Reading a nanobody interface with a molybdopterin converting factor subunit

The target is the small subunit of molybdopterin converting factor from unclassified Halobacteriales, or possibly one domain of it: MRWKLFATLAETAGTSKLDVAADSAEPTLREAVDALLVAEPELETQLLDSEGELRSHIHLLCDGEDPFRAADGWETDVAAVDEIALFPPVTGG

The starting binder is a nanobody of 113 residues: EVQLVESGGGVVQPGGSLRLSCVASRIISSIHSMAWYRQTPGNQRDWLATIFSGGRTAYADSVKGRFTVSRDNAKNTVYLQMNSLRPEDTALYYCRDNLNGYWGQGTLVTVSS

The site is rich in acidic side chains. Its helical part comprises the target's Arg30, Glu31, Asp34, Ala35, Leu37, Val38, Pro41, Glu42, Glu44 and Thr45, while loops supply Asp23, Leu48, Asp49, Ser50, Glu51, Gly52 and Arg55. Residues are numbered sequentially along each chain, not by an antibody scheme.

Every structure and outcome here is a model's prediction, plausible but never measured. Each candidate carries one substitution in the binder and is compared with the working design, the best up to that point.

What happens when arginine 56, in CDR2, is changed to tryptophan? The predicted effect is strongly negative. The arginine forms a salt bridge with the target's Asp34 and lies against its Arg30, despite their shared charge. With tryptophan, a bulky neutral ring that cannot make that bridge, the model finds no reliable binding arrangement.

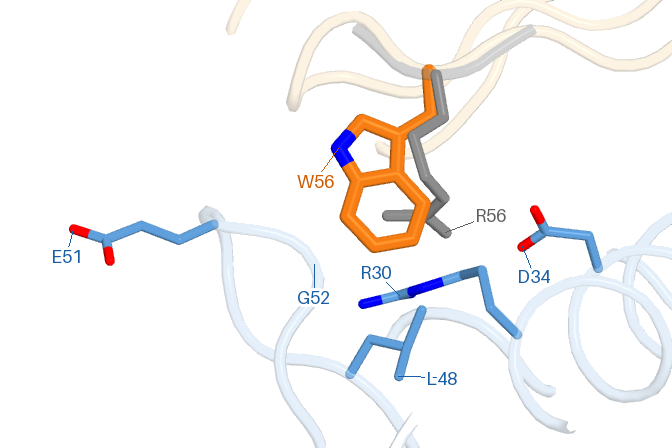
Arginine 56 to tryptophan, overlaid on the earlier pose near Arg30 and Asp34, with the old side chain gray, the new one orange and target residues blue. Only one of the repeated predictions is pictured each time, with dashes for its possible hydrogen bonds; a bond that most other predictions lack is treated as absent in the text.

How does phenylalanine 52 to serine, also in CDR2, fare? This candidate ranks far lower. The ring rests on the target's Asp34 and Leu37, and without it the placement of the nanobody becomes uncertain. A small polar side chain probably leaves the greasy surface of Leu37 uncovered.

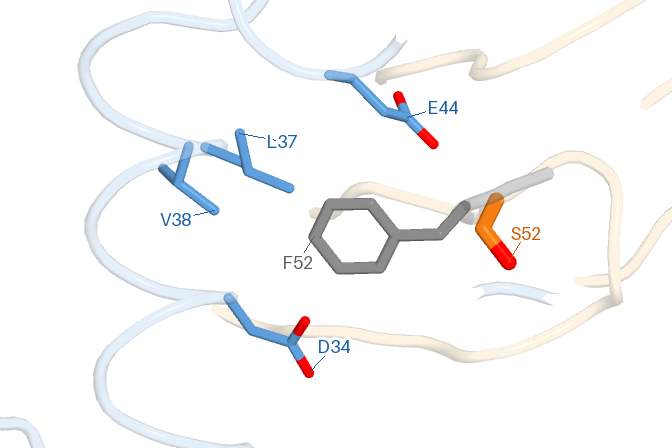
Phenylalanine 52 to serine, overlaid on the earlier pose, with the target's Asp34, Leu37, Val38 and Glu44.

And serine 33 to isoleucine, in CDR1? Predicted binding is reduced. The serine makes a hydrogen bond to the target's Glu44, whereas the variant has no dependable pose. Isoleucine likely sets a branched hydrocarbon beside a carboxylate that needs a polar partner.

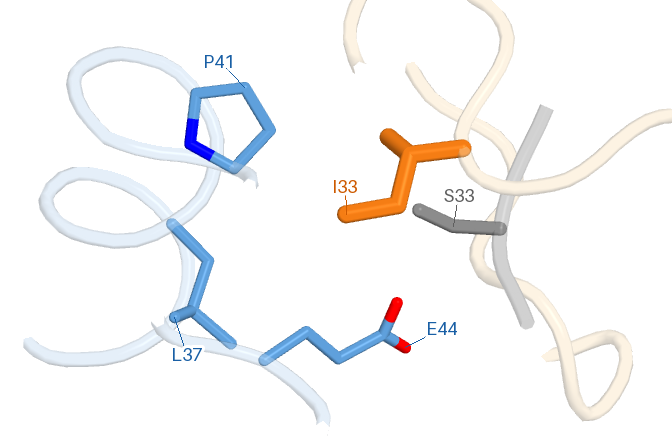
Serine 33 to isoleucine, with the target's Leu37, Pro41 and Glu44.

What does leucine 99 to tryptophan do in CDR3? It is computed to be favorable. Leucine touches only the target's Thr45. Tryptophan keeps that contact, extends over Glu44, Asp49 and Ser50, and hydrogen-bonds to Glu44, which the binder's Phe52 now touches too. The indole seems well suited to an acidic surface, since it combines a broad face with an NH donor. This candidate becomes the working design.

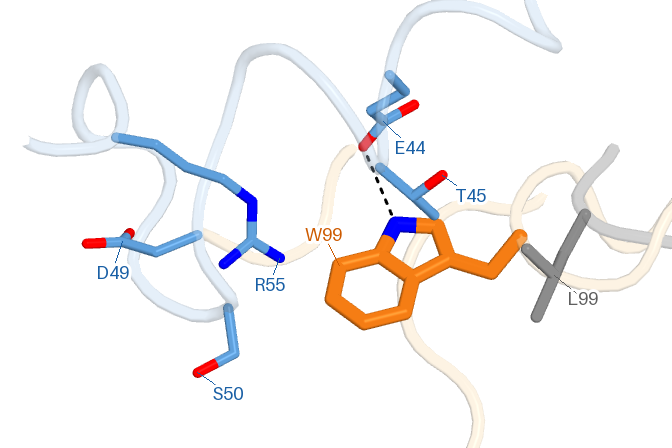
Leucine 99 to tryptophan, with the target's Glu44, Thr45, Asp49 and Ser50.

Does alanine 58 to methionine, in CDR2, change anything? The candidate is a better predicted binder. Alanine only grazes the target's Val38, while the long, flexible methionine lies across Asp23, Asp34, Ala35 and Val38. The added coverage may contribute, though contacts alone cannot establish the cause. Met58 joins Trp99 in the working design.

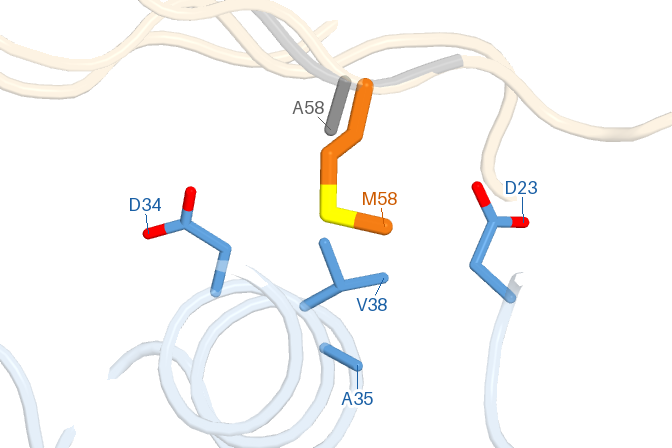
Alanine 58 to methionine, with the target's Asp23, Asp34, Ala35 and Val38.

Suppose we change tryptophan 99 to aspartate? Predicted binding falls sharply. The hydrogen bond to the target's Glu44 and the packing from there to Ser50 give way to a complex the model cannot place. Aspartate removes the ring and brings negative charge toward Glu44 and Asp49, and either could be responsible.

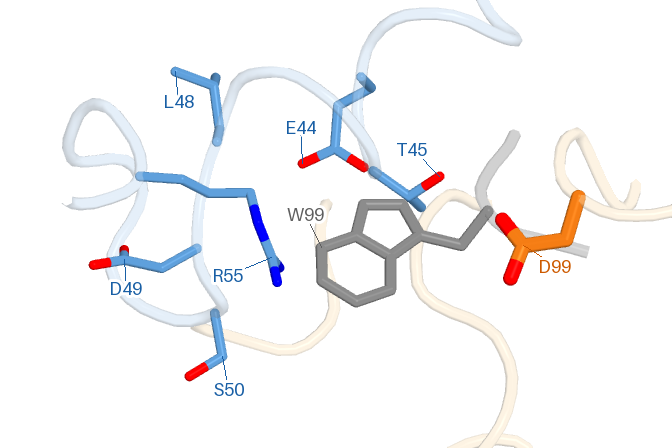
Tryptophan 99 to aspartate, with the target's Glu44, Thr45, Asp49 and Ser50.

Where does phenylalanine 52 to methionine lead? It leads to a much poorer predicted binder. In the working design the ring touches the target's Asp34, Leu37 and Glu44, but with methionine no convincing pose emerges. Methionine is also hydrophobic, which suggests that the flat, rigid shape matters as well.

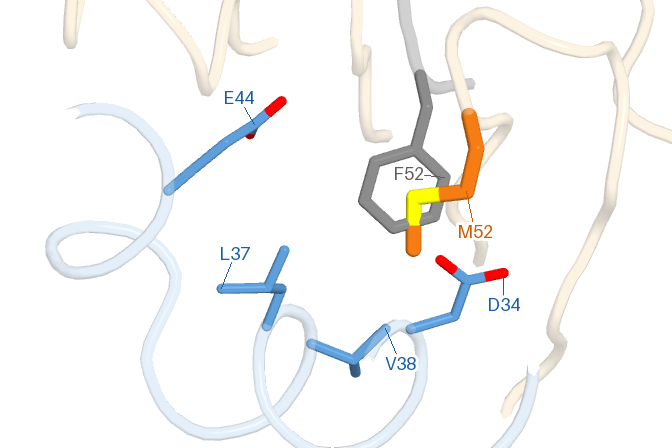
Phenylalanine 52 to methionine, with the target's Asp34, Leu37, Val38 and Glu44.

What about phenylalanine 52 to serine, now with Trp99 and Met58 present? The predicted effect is again strongly negative. Losing the ring that meets the target's Asp34, Leu37 and Glu44 leaves the docking unresolved. The gains elsewhere apparently cannot make up for it.

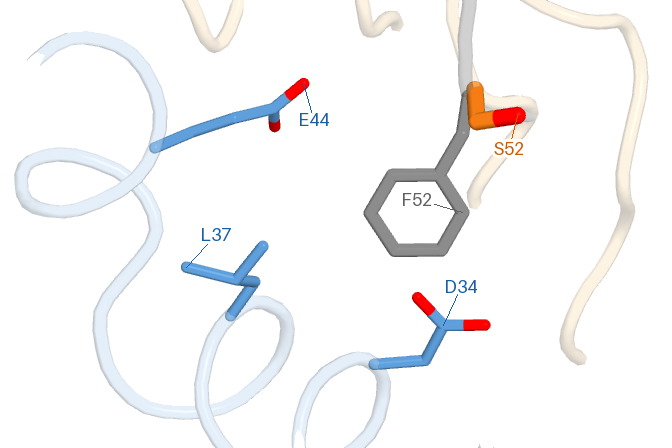
Phenylalanine 52 to serine, overlaid on the earlier pose, with the target's Asp34, Leu37 and Glu44.

How does the model judge arginine 56 to glutamine? It is computed to be highly unfavorable. Glutamine is polar, but shorter and uncharged, so it cannot reproduce the salt bridge to the target's Asp34. It removes the like charge beside Arg30, yet no trustworthy pose results.

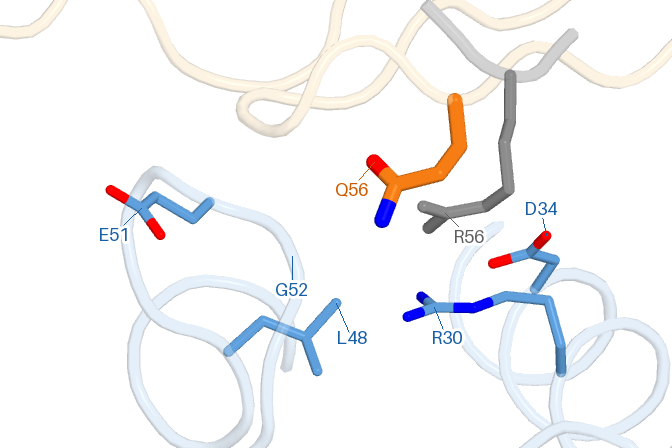
Arginine 56 to glutamine, with the target's Arg30, Asp34, Leu48, Glu51 and Gly52.

What follows from serine 53 to glycine, in CDR2? The candidate ranks much lower. This serine began by hydrogen-bonding to the target's Glu44, but in the working design it only brushes Ser50, and glycine makes no lasting contact.

The larger changes lie elsewhere. The binder's Trp99 loses its bond to Glu44 and its contact with Ser50, and its Arg96 leaves Pro41. Meanwhile its Ile31 meets Ser50 and Glu51, and its Phe52 meets Val38. Glycine may loosen the loop and let the whole interface shift.

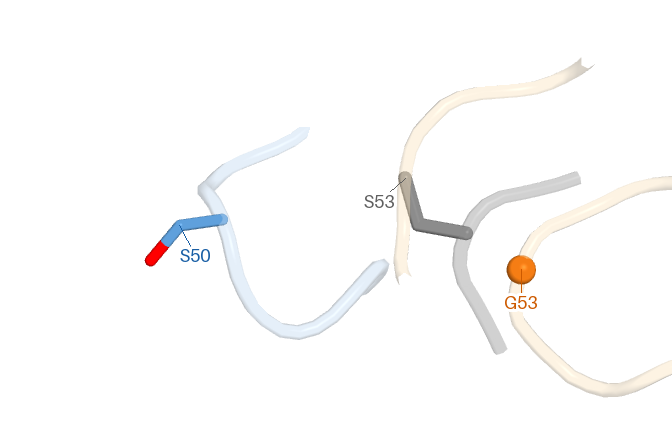
Serine 53 to glycine, with the target's Ser50.

What should we expect from phenylalanine 52 to isoleucine? Predicted binding is greatly reduced. Where the ring spans the target's Asp34, Leu37 and Glu44, the shorter, branched isoleucine yields no settled arrangement. Taken with serine and methionine, this points to a need for the aromatic ring itself.

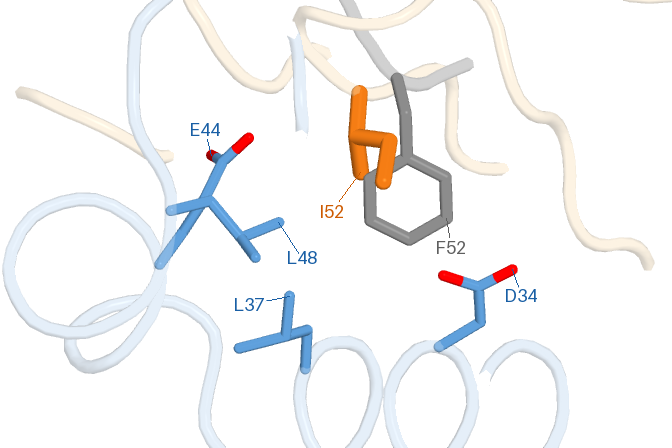
Phenylalanine 52 to isoleucine, with the target's Asp34, Leu37, Glu44 and Leu48.

How about glycine 54 to tyrosine, in CDR2? The predicted effect is positive. Glycine has no persistent contact, whereas tyrosine sits against the target's Arg30, Leu48, Glu51 and Gly52 and hydrogen-bonds to Asp34. The binder's Ser53 also gains a hydrogen bond to the backbone of Ser50, although Trp99 stops packing against Glu44. A ring tipped with a hydroxyl appears to suit this mixed polar and nonpolar patch. Tyr54 is carried forward in the working design.

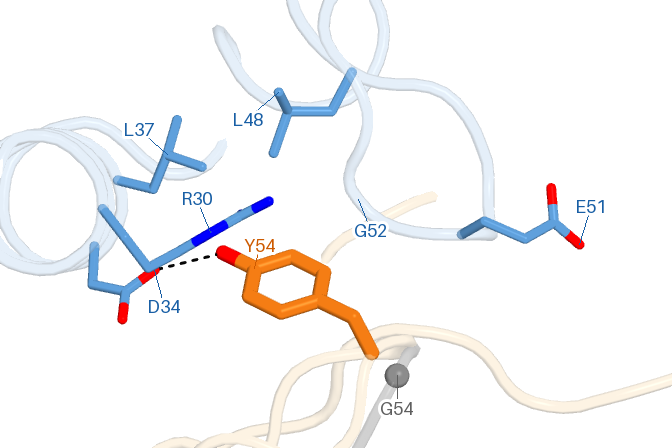
Glycine 54 to tyrosine, with the target's Arg30, Asp34, Leu48, Glu51 and Gly52.

What if we then change tyrosine 54 to aspartate? The result ranks far lower. Aspartate keeps none of the tyrosine's contacts, and the binder's Trp99 loses its bond to Glu44 along with its hold on Asp49 and Ser50. A short acid is probably unwelcome near the target's Asp34 and Glu51, even with Arg30 close by.

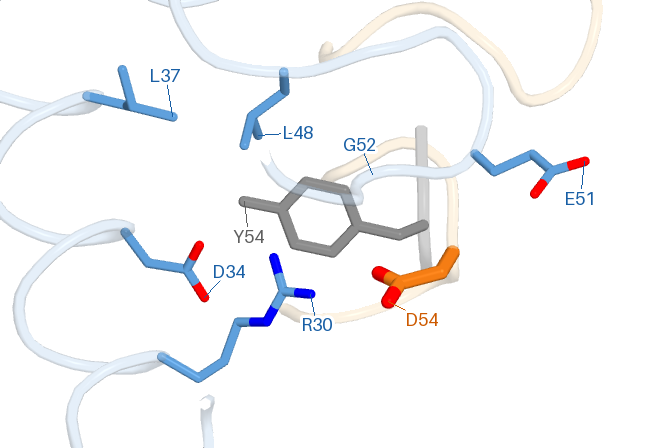
Tyrosine 54 to aspartate, with the target's Arg30, Asp34, Leu48 and Glu51.

And tyrosine 54 to valine? This substitution is computed to be very unfavorable, and the model cannot position the binder with any certainty. Valine lacks both the hydroxyl that bonds to the target's Asp34 and the reach of the ring. Since glycine does support a pose, valine's branching may also strain the loop.

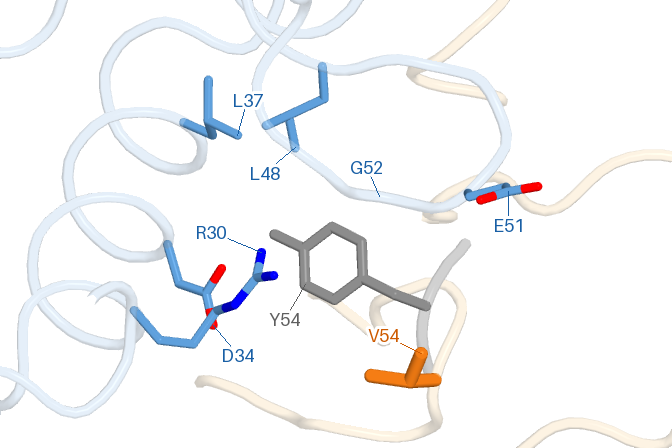
Tyrosine 54 to valine, with the target's Arg30, Asp34, Leu37 and Leu48.

What is the effect of methionine 58 to serine? Predicted binding is essentially unchanged. Methionine covers the target's Asp23, Asp34, Ala35 and Val38, while serine merely skims Asp34 and Val38. The contacts do not explain this tie, and it warns us against crediting methionine's earlier gain to packing alone. The working design keeps Met58.

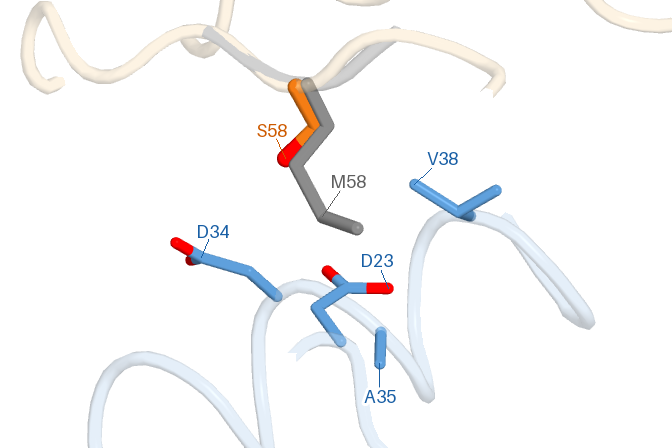
Methionine 58 to serine, with the target's Asp23, Asp34, Ala35 and Val38.

How does arginine 56 to lysine compare? It gives a far poorer predicted binder. Lysine still forms the salt bridge with the target's Asp34 and lies against that residue, but the contact with Arg30 is gone. Positive charge is therefore not enough. Arginine's flat guanidinium group can stack on another arginine, which may be what the replacements at this position lack.

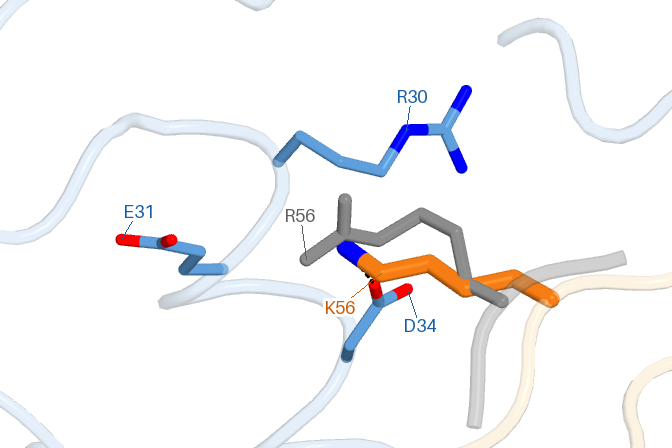
Arginine 56 to lysine, with the target's Arg30, Glu31 and Asp34.

What comes of serine 33 to glutamate? The predicted effect is large and negative. The hydroxyl that bonds to the target's Glu44 becomes a longer acid that would likely repel it, and no reliable pose is found. Together with isoleucine, this suggests a place for a small hydrogen-bond donor.

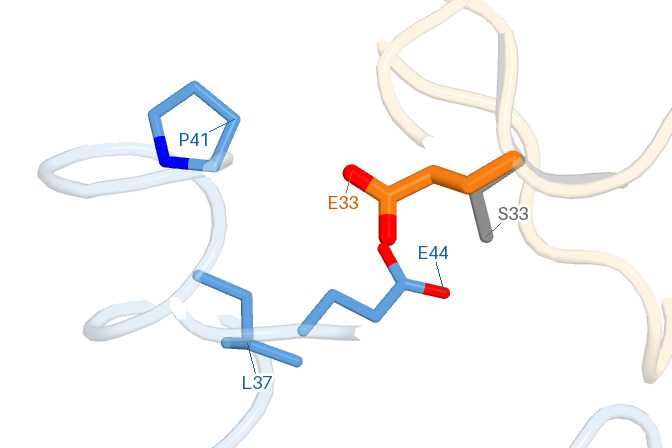
Serine 33 to glutamate, overlaid on the earlier pose, with the target's Leu37, Pro41 and Glu44.

Does threonine 50 to valine, in CDR2, make a difference? The candidate ranks about level with the working design, which keeps its threonine. Both side chains make only glancing contact with the target's Val38, though the variant's Trp99 loses touch with Asp49. The two residues are similar in shape, and the hydroxyl seems to add little.

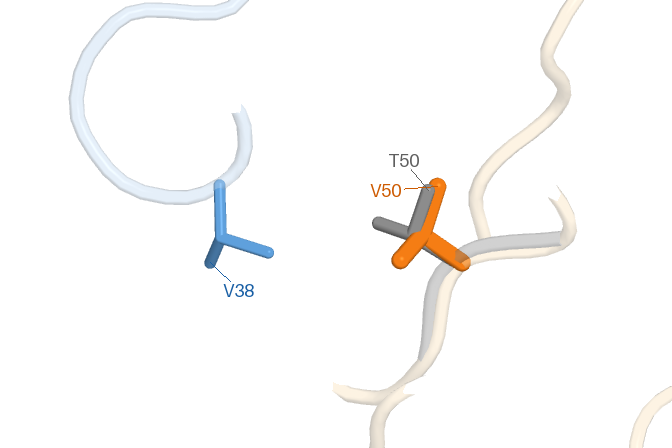
Threonine 50 to valine, with the target's Val38.

What does arginine 56 to glutamine do with Tyr54 in place? Predicted binding is again much reduced. This time there is a pose, but glutamine hardly reaches the target's Arg30 and Asp34, and the salt bridge is lost. The binder's Tyr54 gains a hydrogen bond to Arg30 and packing on Asp34 while leaving Glu51. Ser53 loses its bond to Ser50, and Trp99 its bond to Glu44, so the arginine may help align the wider interface.

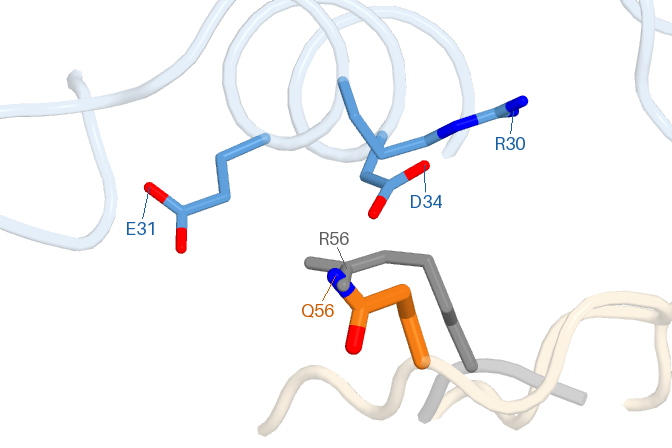
Arginine 56 to glutamine, with the target's Arg30, Glu31 and Asp34.

The best design overall combines leucine 99 to tryptophan, alanine 58 to methionine and glycine 54 to tyrosine. It ranks far higher than the start and has a confidently predicted interface: EVQLVESGGGVVQPGGSLRLSCVASRIISSIHSMAWYRQTPGNQRDWLATIFSYGRTMYADSVKGRFTVSRDNAKNTVYLQMNSLRPEDTALYYCRDNWNGYWGQGTLVTVSS

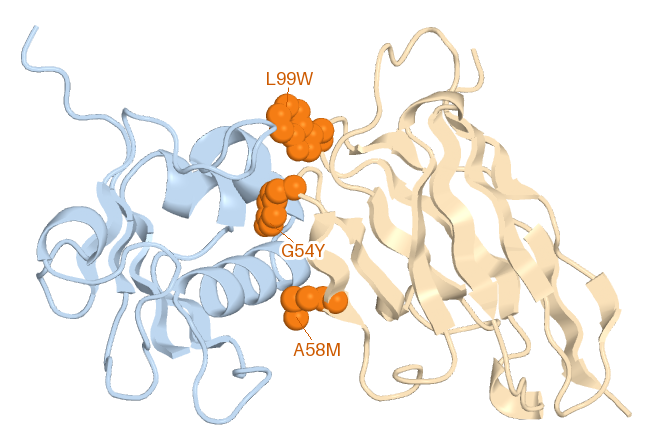
The final complex, with the target pale blue, the binder pale orange and side chains that differ from the start as orange spheres.

So what does this target want from a binder? The predictions favor an aromatic core in CDR2, with Phe52 over the target's Asp34 and Leu37, and Tyr54 against Leu48 and its neighbors while bonding to Asp34. They favor arginine specifically at 56, meeting both Asp34 and Arg30. The target's Glu44 is best served by hydrogen-bond donors, a small serine at 33 and a broad tryptophan at 99, and serine is preferred to glycine at 53.

Around this core, the binder's Trp47 rests on Val38 and Asn98 on Pro41, while Arg96 pairs with Glu42. Its Lys64 pairs with Asp23, near the like-charged binder residue Asp61, but none of these is tested by substitution. There is some freedom at 58, where serine matches methionine, and at 50, where valine matches threonine. The predictions argue against acids at 33, 54 and 99, branched hydrocarbons at 33, 52 and 54, and giving up the ring at 52 or the arginine at 56.